# Nanobody variants against mouse non-secretory ribonuclease

The target is mouse non-secretory ribonuclease, a member of the RNase A family. The site of interest spans exposed β-strands and neighbouring loops, and the binder is a nanobody (VHH) of 124 residues.

Target sequence: QAQILSQKFYTQHIYNSTYPRCDAVMRVVNRYRPRCKDINTFLHTSFADVVAVCGHPNITCNNLTRKNCHASSFQVFITFCNLTMPTRICTQCRYQTTGSVKYYRVACENRTPQDTPMYPVVPVHLDGTF

Starting nanobody: DVQLVESGGGLVQPGGSLRLSCAASGFTFSTRLMGWFRQAPGKEREFIGAINPIGGIGYYAVSEKGRFTISRDNSKNTLYLQMNSLRPEDTAVYYCAADRSPRFGGGPKSFGYWGQGTLVTVSS

Predicted structure:
Amino acid sequence: QAQILSQKFYTQHIYNSTYPRCDAVMRVVNRYRPRCKDINTFLHTSFADVVAVCGHPNITCNNLTRKNCHASSFQVFITFCNLTMPTRICTQCRYQTTGSVKYYRVACENRTPQDTPMYPVVPVHLDGTF
Amino acid sequence: DVQLVESGGGLVQPGGSLRLSCAASGFTFSTRLMGWFRQAPGKEREFIGAINPIGGIGYYAVSEKGRFTISRDNSKNTLYLQMNSLRPEDTAVYYCAADRSPRFGGGPKSFGYWGQGTLVTVSS
Repeated sequence: QAQILSQKFYTQHIYNSTYPRCDAVMRVVNRYRPRCKDINTFLHTSFADVVAVCGHPNITCNNLTRKNCHASSFQVFITFCNLTMPTRICTQCRYQTTGSVKYYRVACENRTPQDTPMYPVVPVHLDGTF
Repeated sequence: DVQLVESGGGLVQPGGSLRLSCAASGFTFSTRLMGWFRQAPGKEREFIGAINPIGGIGYYAVSEKGRFTISRDNSKNTLYLQMNSLRPEDTAVYYCAADRSPRFGGGPKSFGYWGQGTLVTVSS
């Protein structure tokens, strides 16, 4: 069954500060995947902050055809994970961890009935960082 | 009381190197995100970079282009800034900073504790 897009966004892109290294934080992202994700970007910000970015003016997404993207107004810390050692057990893959400071662009959509009613518009895709 | 005391500033020739130190007290240094900022005369304070308390992951402003390295020694409660290939535009007061929260850094805006600064002058 398809995962709710905003929950997938949260899992993949909202940084959990308990463990700063990609080896640890990618375990949750990889838990049910058939193979480890090659690259991933975590934003050091709250889900609520990203929801607020959904209220910013619409801009064109990187694919140039969708216009439901929104840019952050402040830079955030970013942890970028790049796969260095794939394994058969996806919770054991190893990653290179790189920190940076960037703006981000997210695609947002109206919530679905399965989303929390608190947020009428939710982030569903990290379009890029800059 | 939180105290951050920078040292190591001074006059240096263009192309030179300088190492700044920041002695920290009054909080648990080993669990705190720490960073460096600078402020040139007449300009807004500029973020240089920060370093995670665990694992040594650095978060650097793109404008420094790899010339500056942040490190920390948790056993000495000391933060360091190594500056190489210095240029006259690096002339500024350099500030040590600590994140407001011991657990989570959101970005350069999350810093809330500041030192008094140390002056670095890059001039021939």

Every structure and binding effect described here is computed rather than measured. Numbering runs sequentially along each chain and follows no antibody scheme.

In the starting model, target F77 sits on a strand among binder L33 (CDR1), F47 (framework), A50 and Y59 (CDR2), and P108 and F111 (CDR3). Binder N52 and I54 rest on target P20, binder I57 meets target T97, and binder F104 lies against target Y15 and H44. Each design is made from, and compared with, the best one so far, called the parent.

## Design 1: P53V, F104R, F111T

With P53V, F104R and F111T, the modelled interface deteriorates sharply. Binder P53 has no stable contact, but the two phenylalanines cover target Y15, H44 and F77. Losing those rings may cost nonpolar packing, although the mutant cannot be placed reliably enough to tell. The starting design remains the parent.

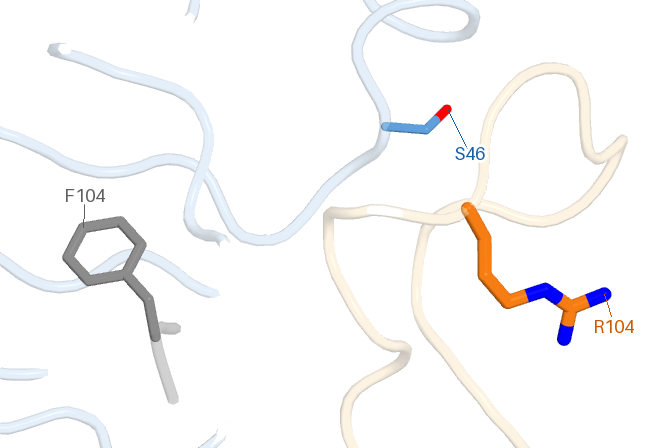
F104R near target S46, with the parent overlaid on the new pose, the old side chain in gray, the new one in orange and the target residue in blue. Dashes in these pictures mark polar contacts in a single prediction; some don't hold up in repeat predictions, and the text doesn't count them.

## Design 2: N52Y, G107Q, F111M

The design carrying N52Y, G107Q and F111M is predicted to bind much more weakly and is dropped. Larger side chains replace binder N52, on target P20, and binder G107, which grazes target Q75–F77. A flexible methionine also replaces a ring on target F77. Crowding and poorer packing are both plausible, but the new pose is uncertain.

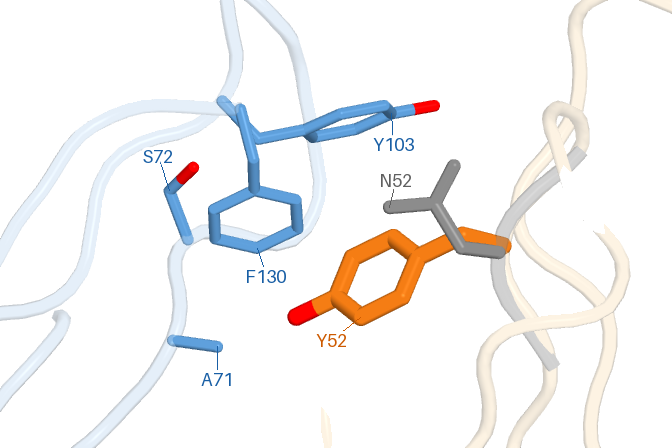
N52Y with target A71, S72, Y103 and F130, the parent overlaid on the new pose.

## Design 3: R103H, F104Y, G107F

R103H, F104Y and G107F make the modelled interface far worse, so the parent stays. All lie in CDR3: position 103 initially brushes target S17, 104 gains a hydroxyl on the ring that meets target Y15 and H44, and 107 trades glycine's flexibility for bulk. Without a dependable pose, the cause is unresolved.

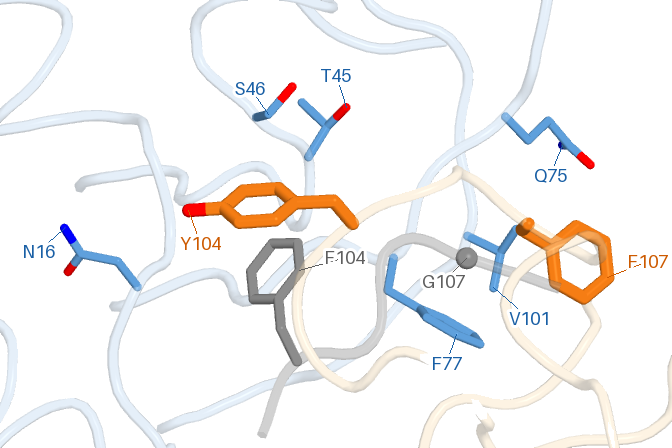
F104Y and G107F with target N16, T45, S46, Q75, F77 and V101, the parent overlaid on the new pose.

## Design 4: I57T, P108M, F111L

Predicted binding is much weaker after I57T, P108M and F111L, and none is kept. Each alters an existing contact: binder 57 with target T97, 108 with target F77 and V101, and 111 with target F77. The replacements may fit these surfaces less well, but the model finds no convincing arrangement to inspect.

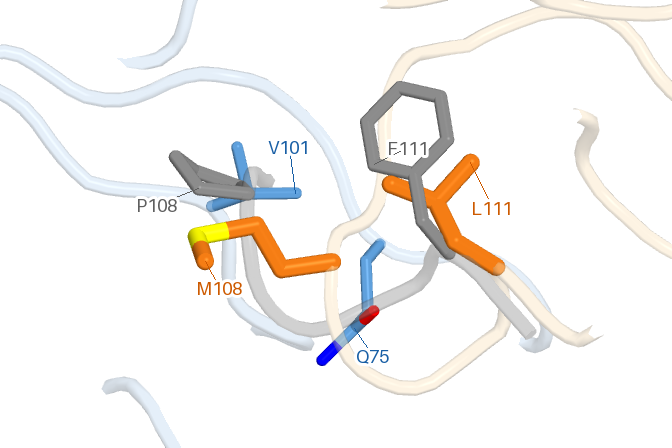
P108M and F111L with target Q75 and V101, the parent overlaid on the new pose.

## Design 5: I57N, G106I

The modelled interface deteriorates with I57N and G106I, leaving the parent unchanged. A polar amide replaces the hydrocarbon on target T97, and a branched side chain replaces a glycine that skims target H44, V76 and F77. Either could be responsible, and the mutant's placement is doubtful.

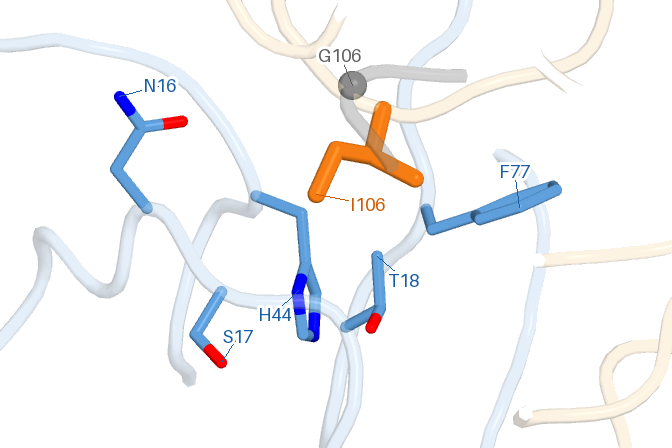
G106I with target N16, S17, T18, H44 and F77.

## Design 6: A50F, N52I, Y59L

Combining A50F, N52I and Y59L gives a nanobody expected to bind far more weakly, and it is set aside. In the parent, small binder A50 already reaches target F77, binder N52 meets target P20, and binder Y59 spans target H44, F77 and G99. Redistributing bulk across CDR2 may spoil that fit, though no trustworthy pose confirms this.

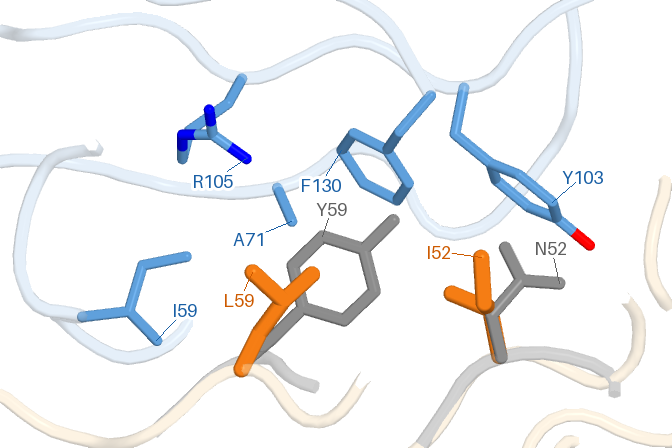
Y59L and N52I with target I59, A71, Y103, R105 and F130, the parent overlaid on the new pose.

## Design 7: G56D

G56D improves the modelled interface. The CDR2 glycine makes no lasting contact, whereas aspartate forms a salt bridge with target R21. Binder Y59 also gains a hydrogen bond to target T79. This lone mutation can take the credit, probably because it pairs a negative charge with a positive one on the target loop. Design 7 becomes the parent.

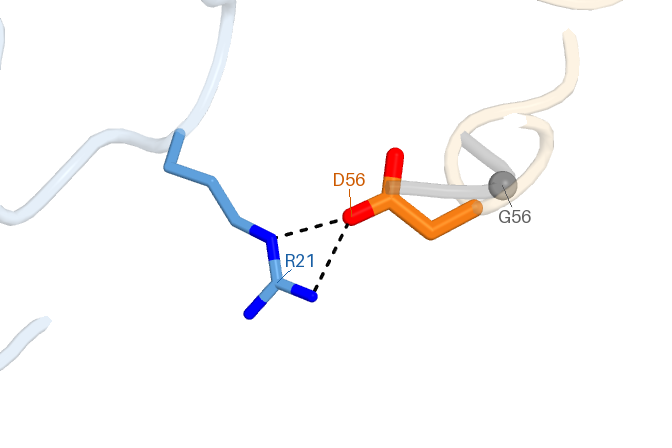
G56D with target R21.

## Design 8: P53V, G58I, F104R

Adding P53V, G58I and F104R yields slightly tighter predicted binding, and all are carried forward. Binder 104 exchanges its contact with target Y15 for packing along target H44, T45 and S46, plus a backbone hydrogen bond to H44. Binder 53 still lacks a stable contact, and 58 only grazes target G99. Elsewhere, binder I54 reaches target R21 and binder P108 reaches target Q75.

P53V and F104R also appear in design 1. That casts suspicion on F111T there, although the designs differ at positions 56 and 58 too.

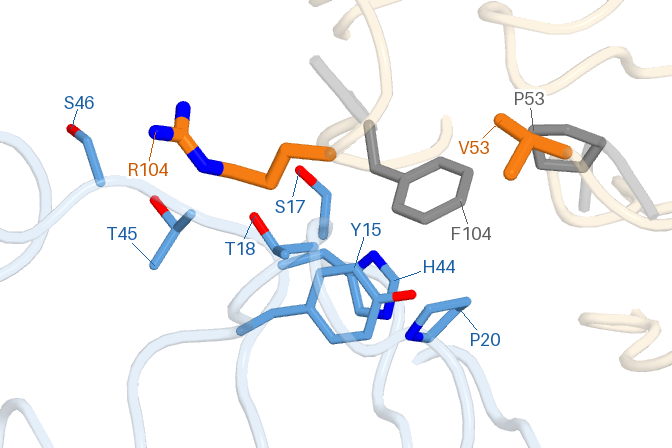
F104R and P53V with target Y15, S17, T18, P20, H44, T45 and S46.

## Design 9: I54P, G107R, P108I

Under I54P, G107R and P108I, the modelled interface deteriorates greatly. Proline at binder 54 loses the contact with target R21, and the nanobody shifts. Binder R107 lies along target H44–S46 and hydrogen-bonds to target N16 and the T45 backbone, while binder R104 leaves H44 and T45. Binder I108 meets target V76 and F77. New contacts alone do not guarantee a better design, and design 8 remains the parent.

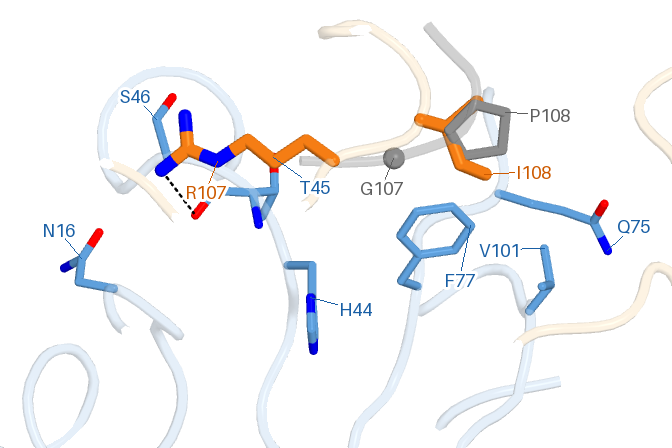
G107R and P108I with target N16, H44–S46, Q75, F77 and V101, the parent overlaid on the new pose.

## Design 10: I58G, G107R, P108I

With I58G, G107R and P108I, the nanobody is predicted to bind more tightly and becomes the parent. Binder R107 again takes over target H44 and T45 from binder R104, and binder I108 sits on target V76 and F77. Now the backbones of binder G105 and G106 hydrogen-bond to target H44, and binder V53 reaches target P20. The restored G58 makes only glancing contact.

Design 9 shares both CDR3 mutations, so its loss of I54 is a likely explanation for the contrast. Position 58 also differs, however, and may contribute.

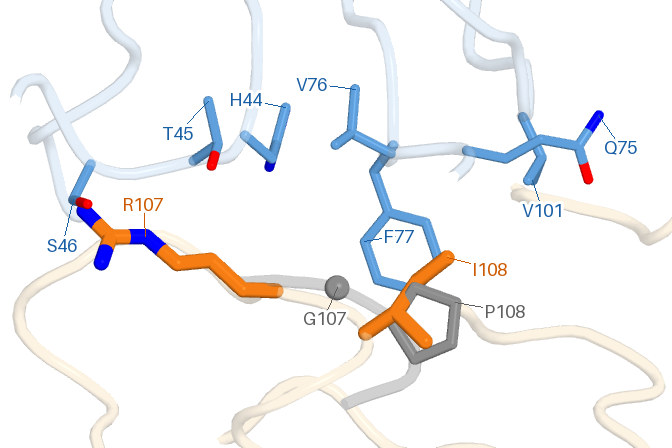
G107R and P108I with target H44–S46, Q75–F77 and V101, the parent overlaid on the new pose.

## Design 11: I108P

The reversion I108P causes a large deterioration in the modelled interface. Proline still contacts target F77, trading target V76 for V101. Binder G106 gains a backbone hydrogen bond with target F77, but binder G105 and G106 lose theirs to target H44, and binder V53 leaves target P20. Isoleucine is retained: it matters in this background, perhaps because proline's ring forces a different CDR3 shape.

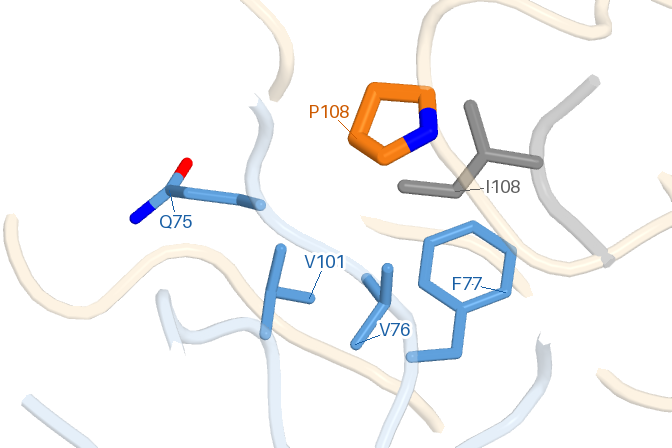
I108P with target Q75, V76, F77 and V101.

## Design 12: I57L

The I57L variant is predicted to bind much more weakly and is discarded. Leucine keeps target T97 and adds T98, and binder R107 gains a salt bridge with target D49. However, binder V53 and I54 come off target P20, and the bridge from binder D56 to target R21 breaks. Merely moving a side-chain branch appears to unsettle the neighbouring CDR2 contacts.

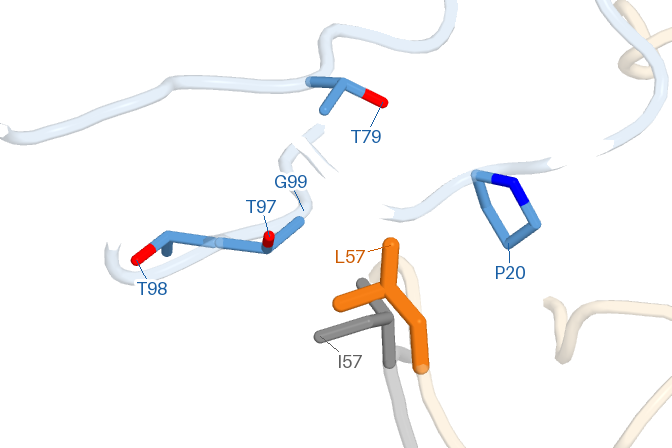
I57L with target P20, T79, T97, T98 and G99.

## Design 13: L33F, R104F

The modelled interface improves with L33F and R104F, making this the new parent. Binder 33 contacts target F77 before and after, while either residue at binder 104 only skims target Y15–S17. Binder Y59 gains packing against target I78. A ring at 33 may fill the space beside F77 better, but neither mutation is tested alone.

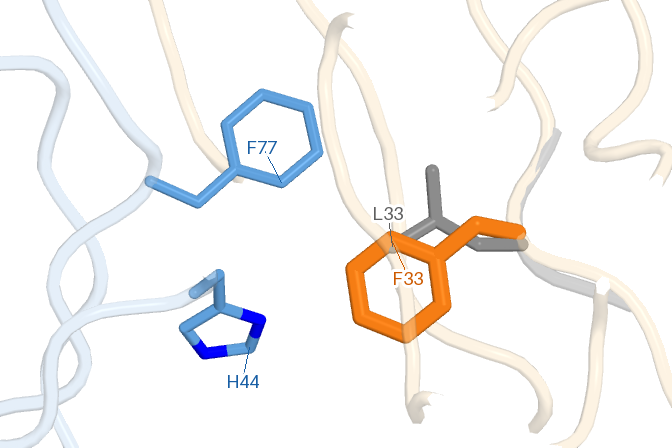
L33F with target H44 and F77.

## Design 14: N52M, F104L, K109H

N52M, F104L and K109H weaken predicted binding severely and are not adopted. Binder M52 settles on target P20 and H44, and binder L104 on target N16–T18, where their predecessors make little contact. Histidine at binder 109, shorter than lysine and mostly neutral, loses the salt bridge to target D49. Binder A50 also leaves target F77, Y59 leaves target I78, and G106 loses its bond to target H44. These losses plausibly outweigh the added packing.

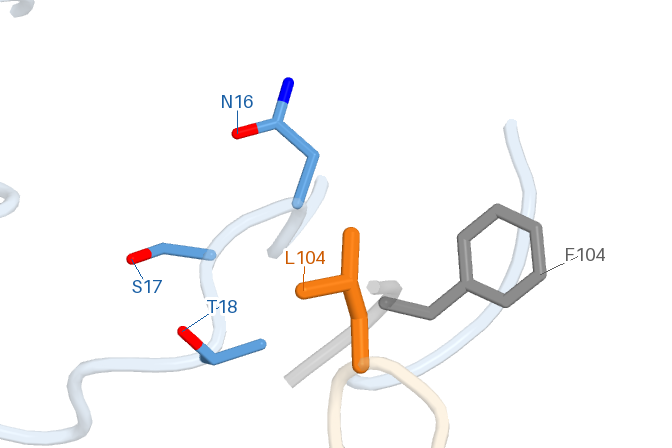
F104L with target N16, S17 and T18.

## The resulting nanobody

Design 13 is the best overall, with a confidently modelled interface and much tighter predicted binding than the start. It carries L33F, P53V, G56D, G107R and P108I, with positions 58 and 104 back at their starting residues.

Final sequence: DVQLVESGGGLVQPGGSLRLSCAASGFTFSTRFMGWFRQAPGKEREFIGAINVIGDIGYYAVSEKGRFTISRDNSKNTLYLQMNSLRPEDTAVYYCAADRSPRFGGRIKSFGYWGQGTLVTVSS

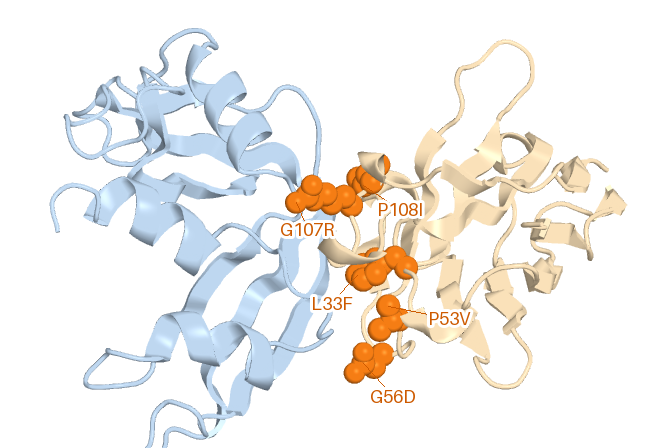
The whole final complex, with the target in pale blue, the binder in pale orange and side chains that differ from the start as orange spheres.

## What this target wants from a binder

The predictions favor a nonpolar, largely aromatic enclosure for target F77, built from binder F33, F47, A50, Y59, I108 and F111, with Y59 also hydrogen-bonding to target T79. Around it they favor complementary charges: binder D56 opposite target R21 and, less directly supported, binder K109 opposite target D49.

In CDR2, the favored side chains are β-branched and hydrophobic, with V53 and I54 at target P20 and I57 at target T97. In CDR3, the best model has glycines at 105 and 106 offering their backbones to target H44, and a long arginine at 107 lying along target H44–S46.

Single mutations give the firmest support to binder D56, I57 and I108. The predictions argue against leucine at 57 and, alongside R107, proline at 108. Combined mutations also suggest avoiding proline at 54, replacement of F111, and extra peripheral packing that comes at the expense of salt bridges and backbone hydrogen bonds.